The target is a DNA-binding protein from Methylobacteriaceae, or possibly one domain of it. The site is a short strand and its flanking loops, along with nearby helical patches, and it mixes hydrophobic and basic side chains.

Target sequence: MQNDLTALYGVTIEKEDARRALRMGRDAFDAAVKAGEIPSVRIGKRHKILGAPFRRLVGLEERPAGAPIAA

Starting nanobody: QVQLQESGGGLVQAGGSLRLSCTVSGRTSSSYTMGWFRQAAGKGREFVAAMSWRDGSAYHTDSVKGRFTISKDSAKNTMYLQMNSLKPEDTAVYYCAHTPKGFVDTEESGYDNWGQGTQVTVSS

Modelled complex:
């Protein structure tokens, strides 16, 4: 359990680890990445998931109450 | 139809700081990505940093991580590059880039629109 959460705490996260955390099918996940709904970066021909924004997206670090509107 | 205007370039001593700005106009879409690339004399254009406009998520190339910070002010439709601890190796023309994609891209070919560039010169 601890190792699965550790995989989500890098600067970048492997797509498969992020997909599993969201419990999404591969096609739906890939579409969401392409649409910008899951924070990602293309490096060469590979997509990686951006760690900190992903953790905020899935609530791994609880957001402060009354978080400001994103600028 | 997107227009990009860079500003903030100049001459600075090594160890100094500089802040580049890029203002976006002609855009009504809610989802796009903005980036900074740079080109030193005699070299190709290389990725520096980029961010998704939707959520502000960003990525920096390793050589600038910890020294450069990309950010935005959505009210002004302006992207910034804060450049600290500047080195002579950072000397280049810096280009603002835009694409209507929602993900960050480190490849030059991933961007559709480009500014004219702003010169940054770091003297020792």
């Amino acid at each position: 359990m601890q190792n699965d959460l550790t995989a989500l705490y890098g600067v970048t996260i492997e797509k498969e680890d992020a997909r599993r955390a969201l419990r999404m099918g591969r096609d739906a996940f890939d579409a969401a990445v392409k649409a910008g709904e899951i924070p990602s970066v293309r490096i060469g021909k590979r997509h990686k998931i951006l760690g900190a924004p992903f953790r905020r997206l899935v609530g791994l670090e609880e957001r402060p109450a009354g978080a400001p509107i994103a600028a | 139809q997107v227009q990009l205007q860079e500003s903030g370039g100049g001459l600075v001593q090594a160890g100094g700081s500089l802040r580049l700005s890029c203002t976006v106009s002609g855009r009504t879409s809610s989802s796009y990505t903005m980036g900074w690339f740079r080109q030193a004399a005699g070299k190709g254009r290389e990725f520096v940093a980029a961010m998704s406009w939707r959520d502000g998520s960003a990525y920096h190339t390793d050589s600038v991580k910890g020294r450069f910070t990309i950010s935005k002010d959505s009210a002004k439709n302006t992207m910034y590059l804060q450049m600290n601890s500047l080195k002579p190796e950072d000397t280049a023309v810096y280009y603002c880039a835009h694409t209507p994609k929602g993900f960050v891209d480190t490849e030059e070919s991933g961007y559709d629109n480009w500014g004219q560039g702003t010169q940054v010169t770091v003297s020792s």

Residues are numbered sequentially along each chain, without an antibody numbering scheme. All structures and binding effects here are computed, and however believable, none has been measured.

At the start, the binder's CDR3 lies along the target's strand, with V104 making backbone hydrogen bonds to target S40 and R42, and T106 to R42. From CDR2, Y59 rests on target T12, V41, I43 and L50. Each design is made from, and compared with, the best one so far, called the template.

## Design 1: A longer acid

Problem: What does D105E do in the binder's CDR3?

Solution: It is predicted to boost binding. D105 lies against target R42 and forms a salt bridge with it. Glutamate, one carbon longer, keeps the bridge but gives up the packing. The extra reach may let the charges meet more comfortably, though the contacts alone do not explain the gain. This design becomes the template.

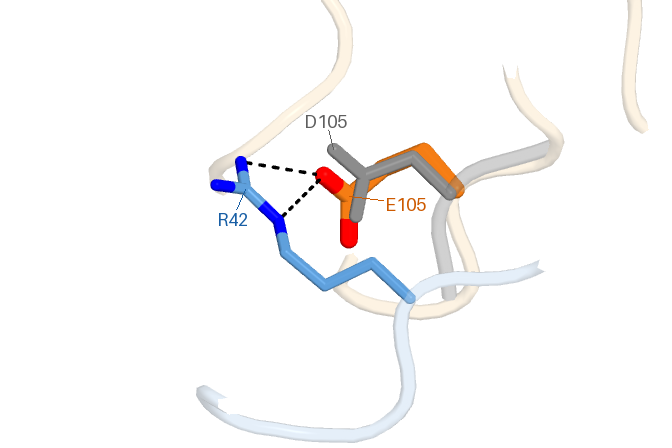
D105E beside target R42, with the old side chain in gray, the new one in orange and target residues in blue. In every panel, a dashed line is a polar contact in that particular model; the discussion ignores those that don't recur across predictions.

## Design 2: Methionine in CDR2

Problem: How does the binder fare with S52M?

Solution: The change is computed to be favorable. Serine has no lasting contact with the target, whereas methionine reaches target G36 and P39. A flexible, nonpolar side chain suits the exposed backbone and proline ring of this loop, which probably explains the gain. Elsewhere, binder R54 gains a hydrogen bond to the backbone of target A35, while binder E107 loses its packing and hydrogen bond with target G44. M52 is carried forward.

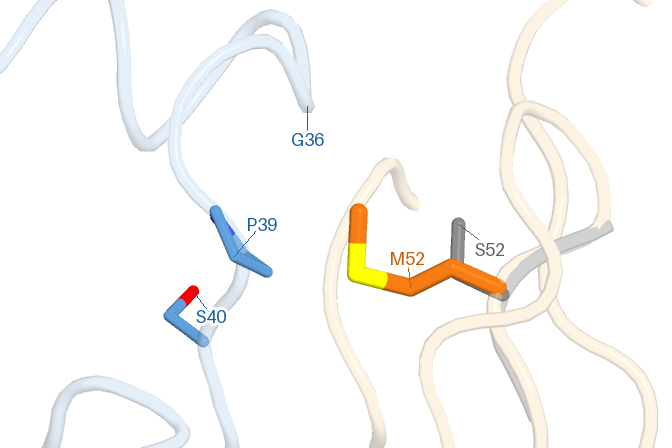
S52M with target G36, P39 and S40.

## Design 3: Two charges in CDR3

Problem: What follows from K101F+E107L?

Solution: The pair is expected to hurt greatly. In the template, binder K101 sits near the like-charged target R42, and E107 only grazes target G44. Removing a repulsion might seem useful, but with both hydrophobic replacements the model cannot place the binder reliably. There are no new contacts to interpret, and neither change can be singled out. The template stands.

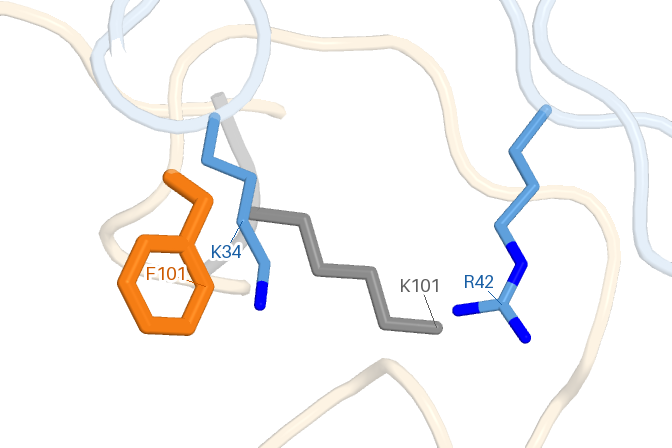
K101F with target K34 and R42.

## Design 4: Ring to hydroxyl

Problem: What is the effect of F103S in CDR3?

Solution: This design is less likely to bind, by the model. The phenylalanine covers target S40, R42 and H47, while serine reaches only S40. An aromatic ring is a good partner for the flat groups of arginine and histidine, and losing that cover is the likely cost. Binder K101 is no longer close to the like charge of target R42, but any relief is insufficient. F103 stays.

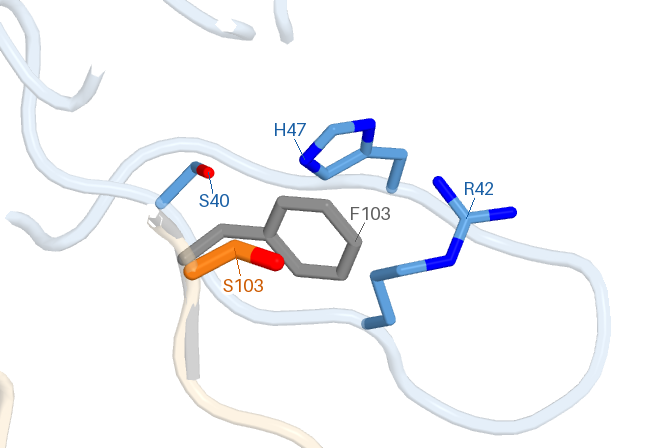
F103S with target S40, R42 and H47.

## Design 5: An amide at 105

Problem: How does E105N compare with the template?

Solution: It is predicted to diminish binding sharply. Asparagine packs against target R42 but, being neutral, cannot keep glutamate's salt bridge. The binder also loses the hydrogen bond from R54 to target A35 and the contact of F103 with target S40, while its K101 again ends up away from target R42. The result suggests that charge matters more here than simple contact. The template keeps E105.

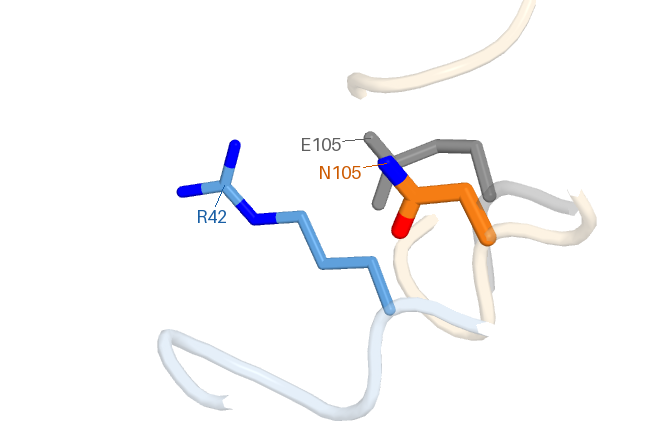
E105N with target R42.

## Design 6: A lysine and a shorter acid

Problem: What happens with G102K+E105D in CDR3?

Solution: Together they are expected to help. G102 only brushes target V33, K34 and G36, whereas lysine settles against A35 at the end of the helix, plausibly using its hydrocarbon stem. D105 keeps the salt bridge to target R42 and packs against it again. Binder E107 recovers both contacts with target G44, while binder R54 loses its hydrogen bond to target A35.

Since glutamate was preferred in design 1, it is tempting to credit the lysine, but neither change is tested alone on this template. Both are carried forward.

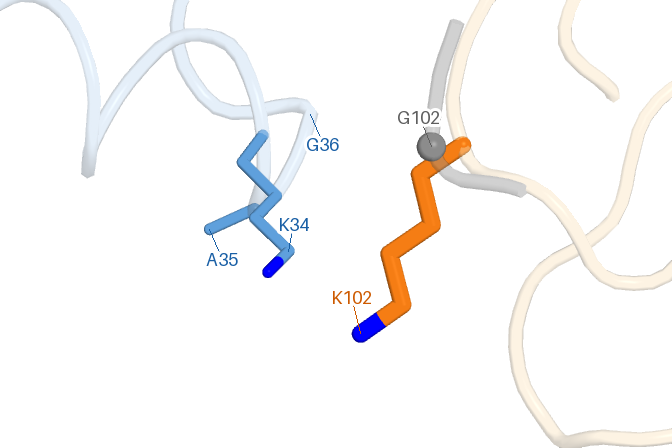
G102K with target K34, A35 and G36.

## Design 7: Changes in both loops

Problem: What does the model make of Y59R+E107H?

Solution: The combination is computed to be highly unfavorable. In the template, Y59 spans target V11, T12, V41, I43 and L50, and E107 hydrogen-bonds to the backbone of target G44. The variant has no dependable bound arrangement. Arginine would put a charge on a largely hydrophobic patch, and histidine would remove an acid near basic residues, so either could be responsible. Neither is kept.

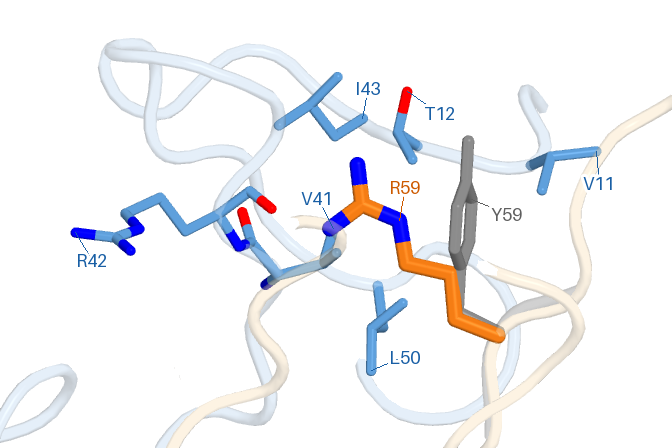
Y59R, laid onto the earlier design's pose, with target V11, T12, V41, R42, I43 and L50.

## Design 8: One base for another

Problem: Does R54K in CDR2 make a difference?

Solution: Predicted binding is essentially unchanged. By this stage R54 only skims target G36, and lysine makes no persistent contact. The swap preserves the charge at a position with little to lose, which fits the neutral result. The template retains R54.

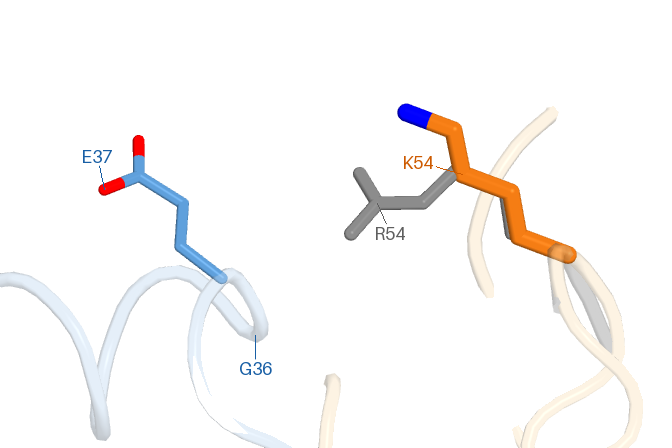
R54K with target G36 and E37.

## Design 9: Proline and valine

Problem: How does the binder respond to A58P+G110V?

Solution: It becomes far less likely to bind, by the model. Position 58 in CDR2 is only marginally in touch with target L50, as alanine or proline. In CDR3, G110 grazes target R42, and valine has no stable contact.

The clearer losses lie elsewhere: binder S57 leaves target P39, Y59 leaves target V11, and E107 loses its hydrogen bond to target G44. Both changes restrict the backbone, so either may distort a loop that positions other residues. Both are dropped.

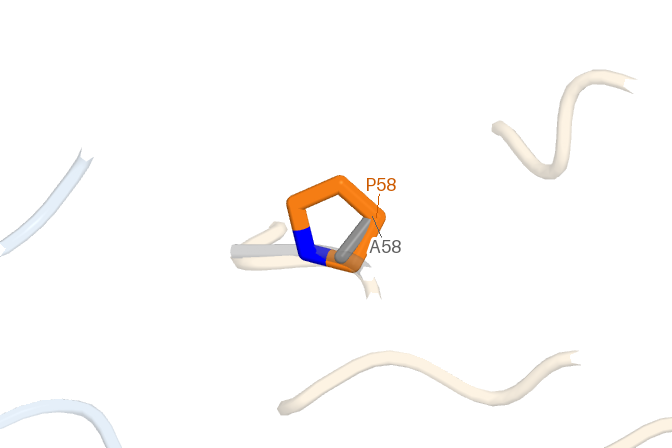
A58P, with no target residue close enough to be drawn.

## Design 10: An added methyl

Problem: What comes of S109T in CDR3?

Solution: It is expected neither to help nor to hurt. Serine makes only glancing contact with target R42, and threonine has no consistent partner. This position at the rim seems to tolerate a similar small, polar residue. The template remains as it is.

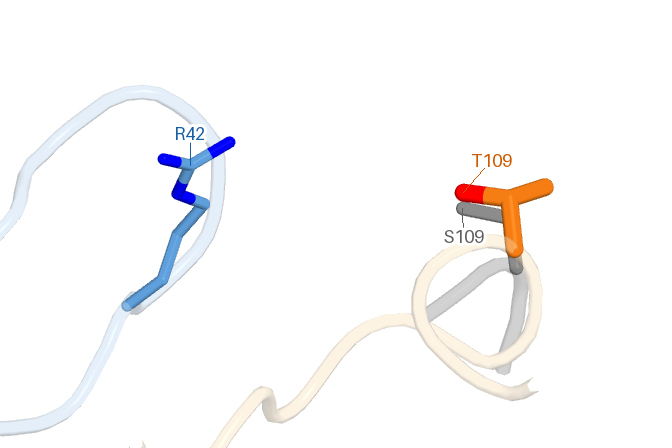
S109T with target R42.

## Design 11: Glycine in CDR2

Problem: What is the result of S57G?

Solution: The change is predicted to diminish binding. Serine nestles against target P39 and P53, whereas glycine merely brushes L50 and P53. Binder E107 also loses its hydrogen bond to target G44. A small side chain appears to fill the space by the two prolines, and removing it may also loosen the loop. S57 is retained.

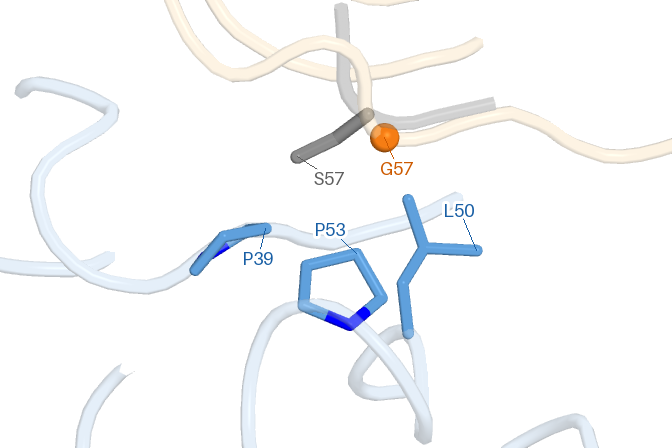
S57G with target P39, L50 and P53.

## Design 12: Tyrosine and arginine

Problem: How does E107Y+G110R affect the binder?

Solution: The model computes the pair to be strongly unfavorable. Tyrosine still lies against target G44 but lacks glutamate's hydrogen bond to its backbone. Arginine replaces a glycine that hardly meets target R42, bringing two positive charges together. Losing an acid and adding a base both seem poorly suited to this basic stretch, though their shares of the cost are unknown. The template is unchanged.

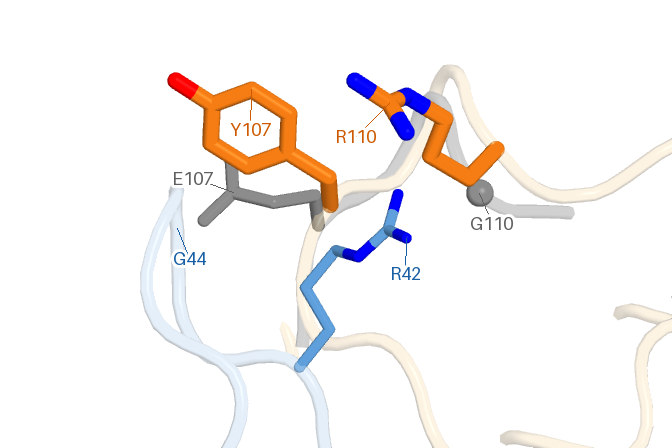
E107Y+G110R with target R42 and G44.

## Design 13: Two serines replaced

Problem: Where does S57K+S109Q lead?

Solution: Predicted binding falls steeply. In the template, S57 fits against target P39 and P53, and S109 is at the fringe of target R42. With both lengthened, no trustworthy complex emerges. Lysine may be too large for the space by the prolines, but the glutamine could also contribute. Both serines stay.

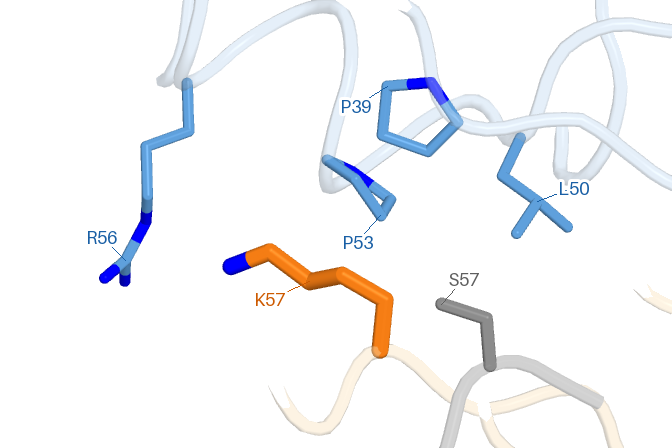
S57K with target P39, L50, P53 and R56.

## Design 14: Two aromatics in CDR3

Problem: What does K102Y+E107W do?

Solution: These changes are expected to hurt badly. They replace the lysine resting on target A35 and the glutamate bonded to target G44, and the model finds no convincing way to seat the binder. Bulky rings may fit these edges poorly, or the lost acid may matter, but the causes cannot be separated. Neither change is adopted.

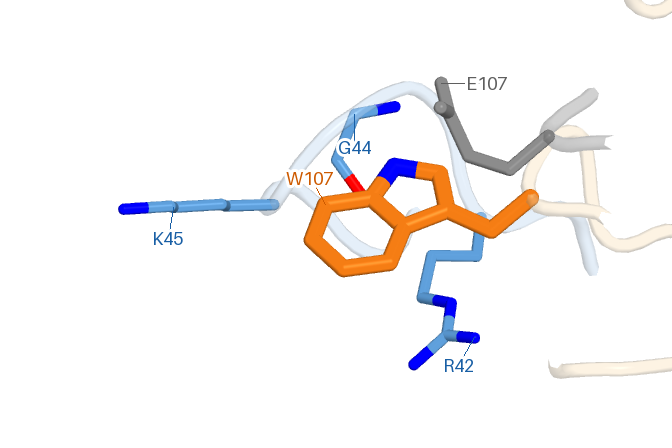
E107W with target R42, G44 and K45.

## Design 15: Glutamine at 105

Problem: How does D105Q fare?

Solution: This variant is much less likely to bind, by the model. Aspartate's salt bridge and packing with target R42 give way to a faint contact, and binder E107 loses its hydrogen bond to target G44. Glutamine has nearly the shape of the glutamate that served earlier, which points to the missing charge as the cause. D105 remains.

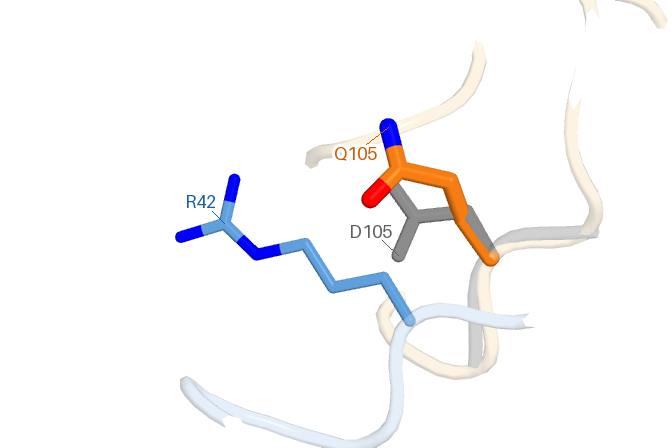
D105Q with target R42.

## Design 16: Leucine at 105

Problem: What is the outcome of D105L?

Solution: It is predicted to diminish binding severely. Leucine branches like aspartate but cannot form a salt bridge, and it scarcely reaches target R42. Binder S57 also loses contact with target P39, and E107 loses its hydrogen bond to target G44. As with both amides, a neutral side chain seems a poor substitute for the acid. The template keeps D105.

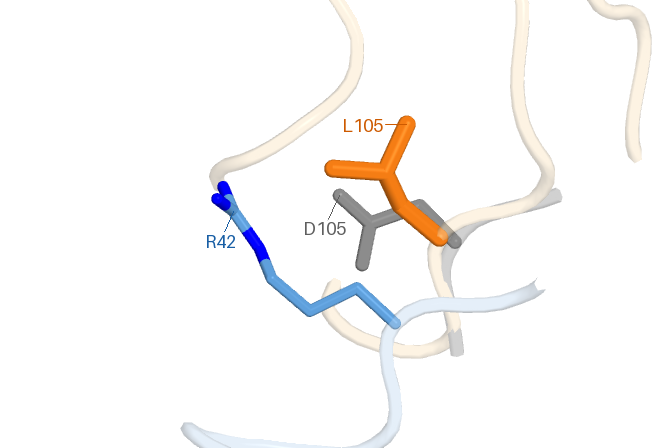
D105L with target R42.

## What the predictions favor

The best overall is design 6, which is predicted to bind far better than the start and has a confidently modelled interface. Because position 105 returns to aspartate, its net changes are S52M+G102K.

Final nanobody: QVQLQESGGGLVQAGGSLRLSCTVSGRTSSSYTMGWFRQAAGKGREFVAAMMWRDGSAYHTDSVKGRFTISKDSAKNTMYLQMNSLKPEDTAVYYCAHTPKKFVDTEESGYDNWGQGTQVTVSS

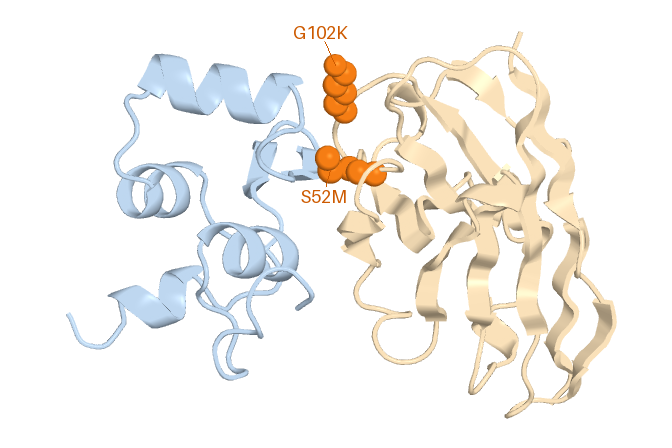
The whole final complex, with the target in pale blue, the binder in pale orange and the side chains that differ from the start as orange spheres.

The predictions favor a CDR3 that pairs with the target's strand through the backbones of V104 and T106, both left unchanged throughout. Around target R42, the binder needs an acid at 105, either aspartate or glutamate, and benefits from the ring of F103, which also covers target H47. In CDR2, the model prefers methionine at 52 against target G36 and P39, and serine over glycine at 57 beside the two prolines.

Y59 on the hydrophobic patch, K102 on target A35 and E107 at target G44 are worth keeping, although each is changed only in pairs. Binder positions 54 and 109 tolerate conservative swaps. The clearest things to avoid are a neutral residue at 105 and cutting F103 or S57 down to serine and glycine, respectively. The paired changes also counsel against restricting the backbone at 58 or 110, placing bulky residues at 107, or adding positive charge beside target R42.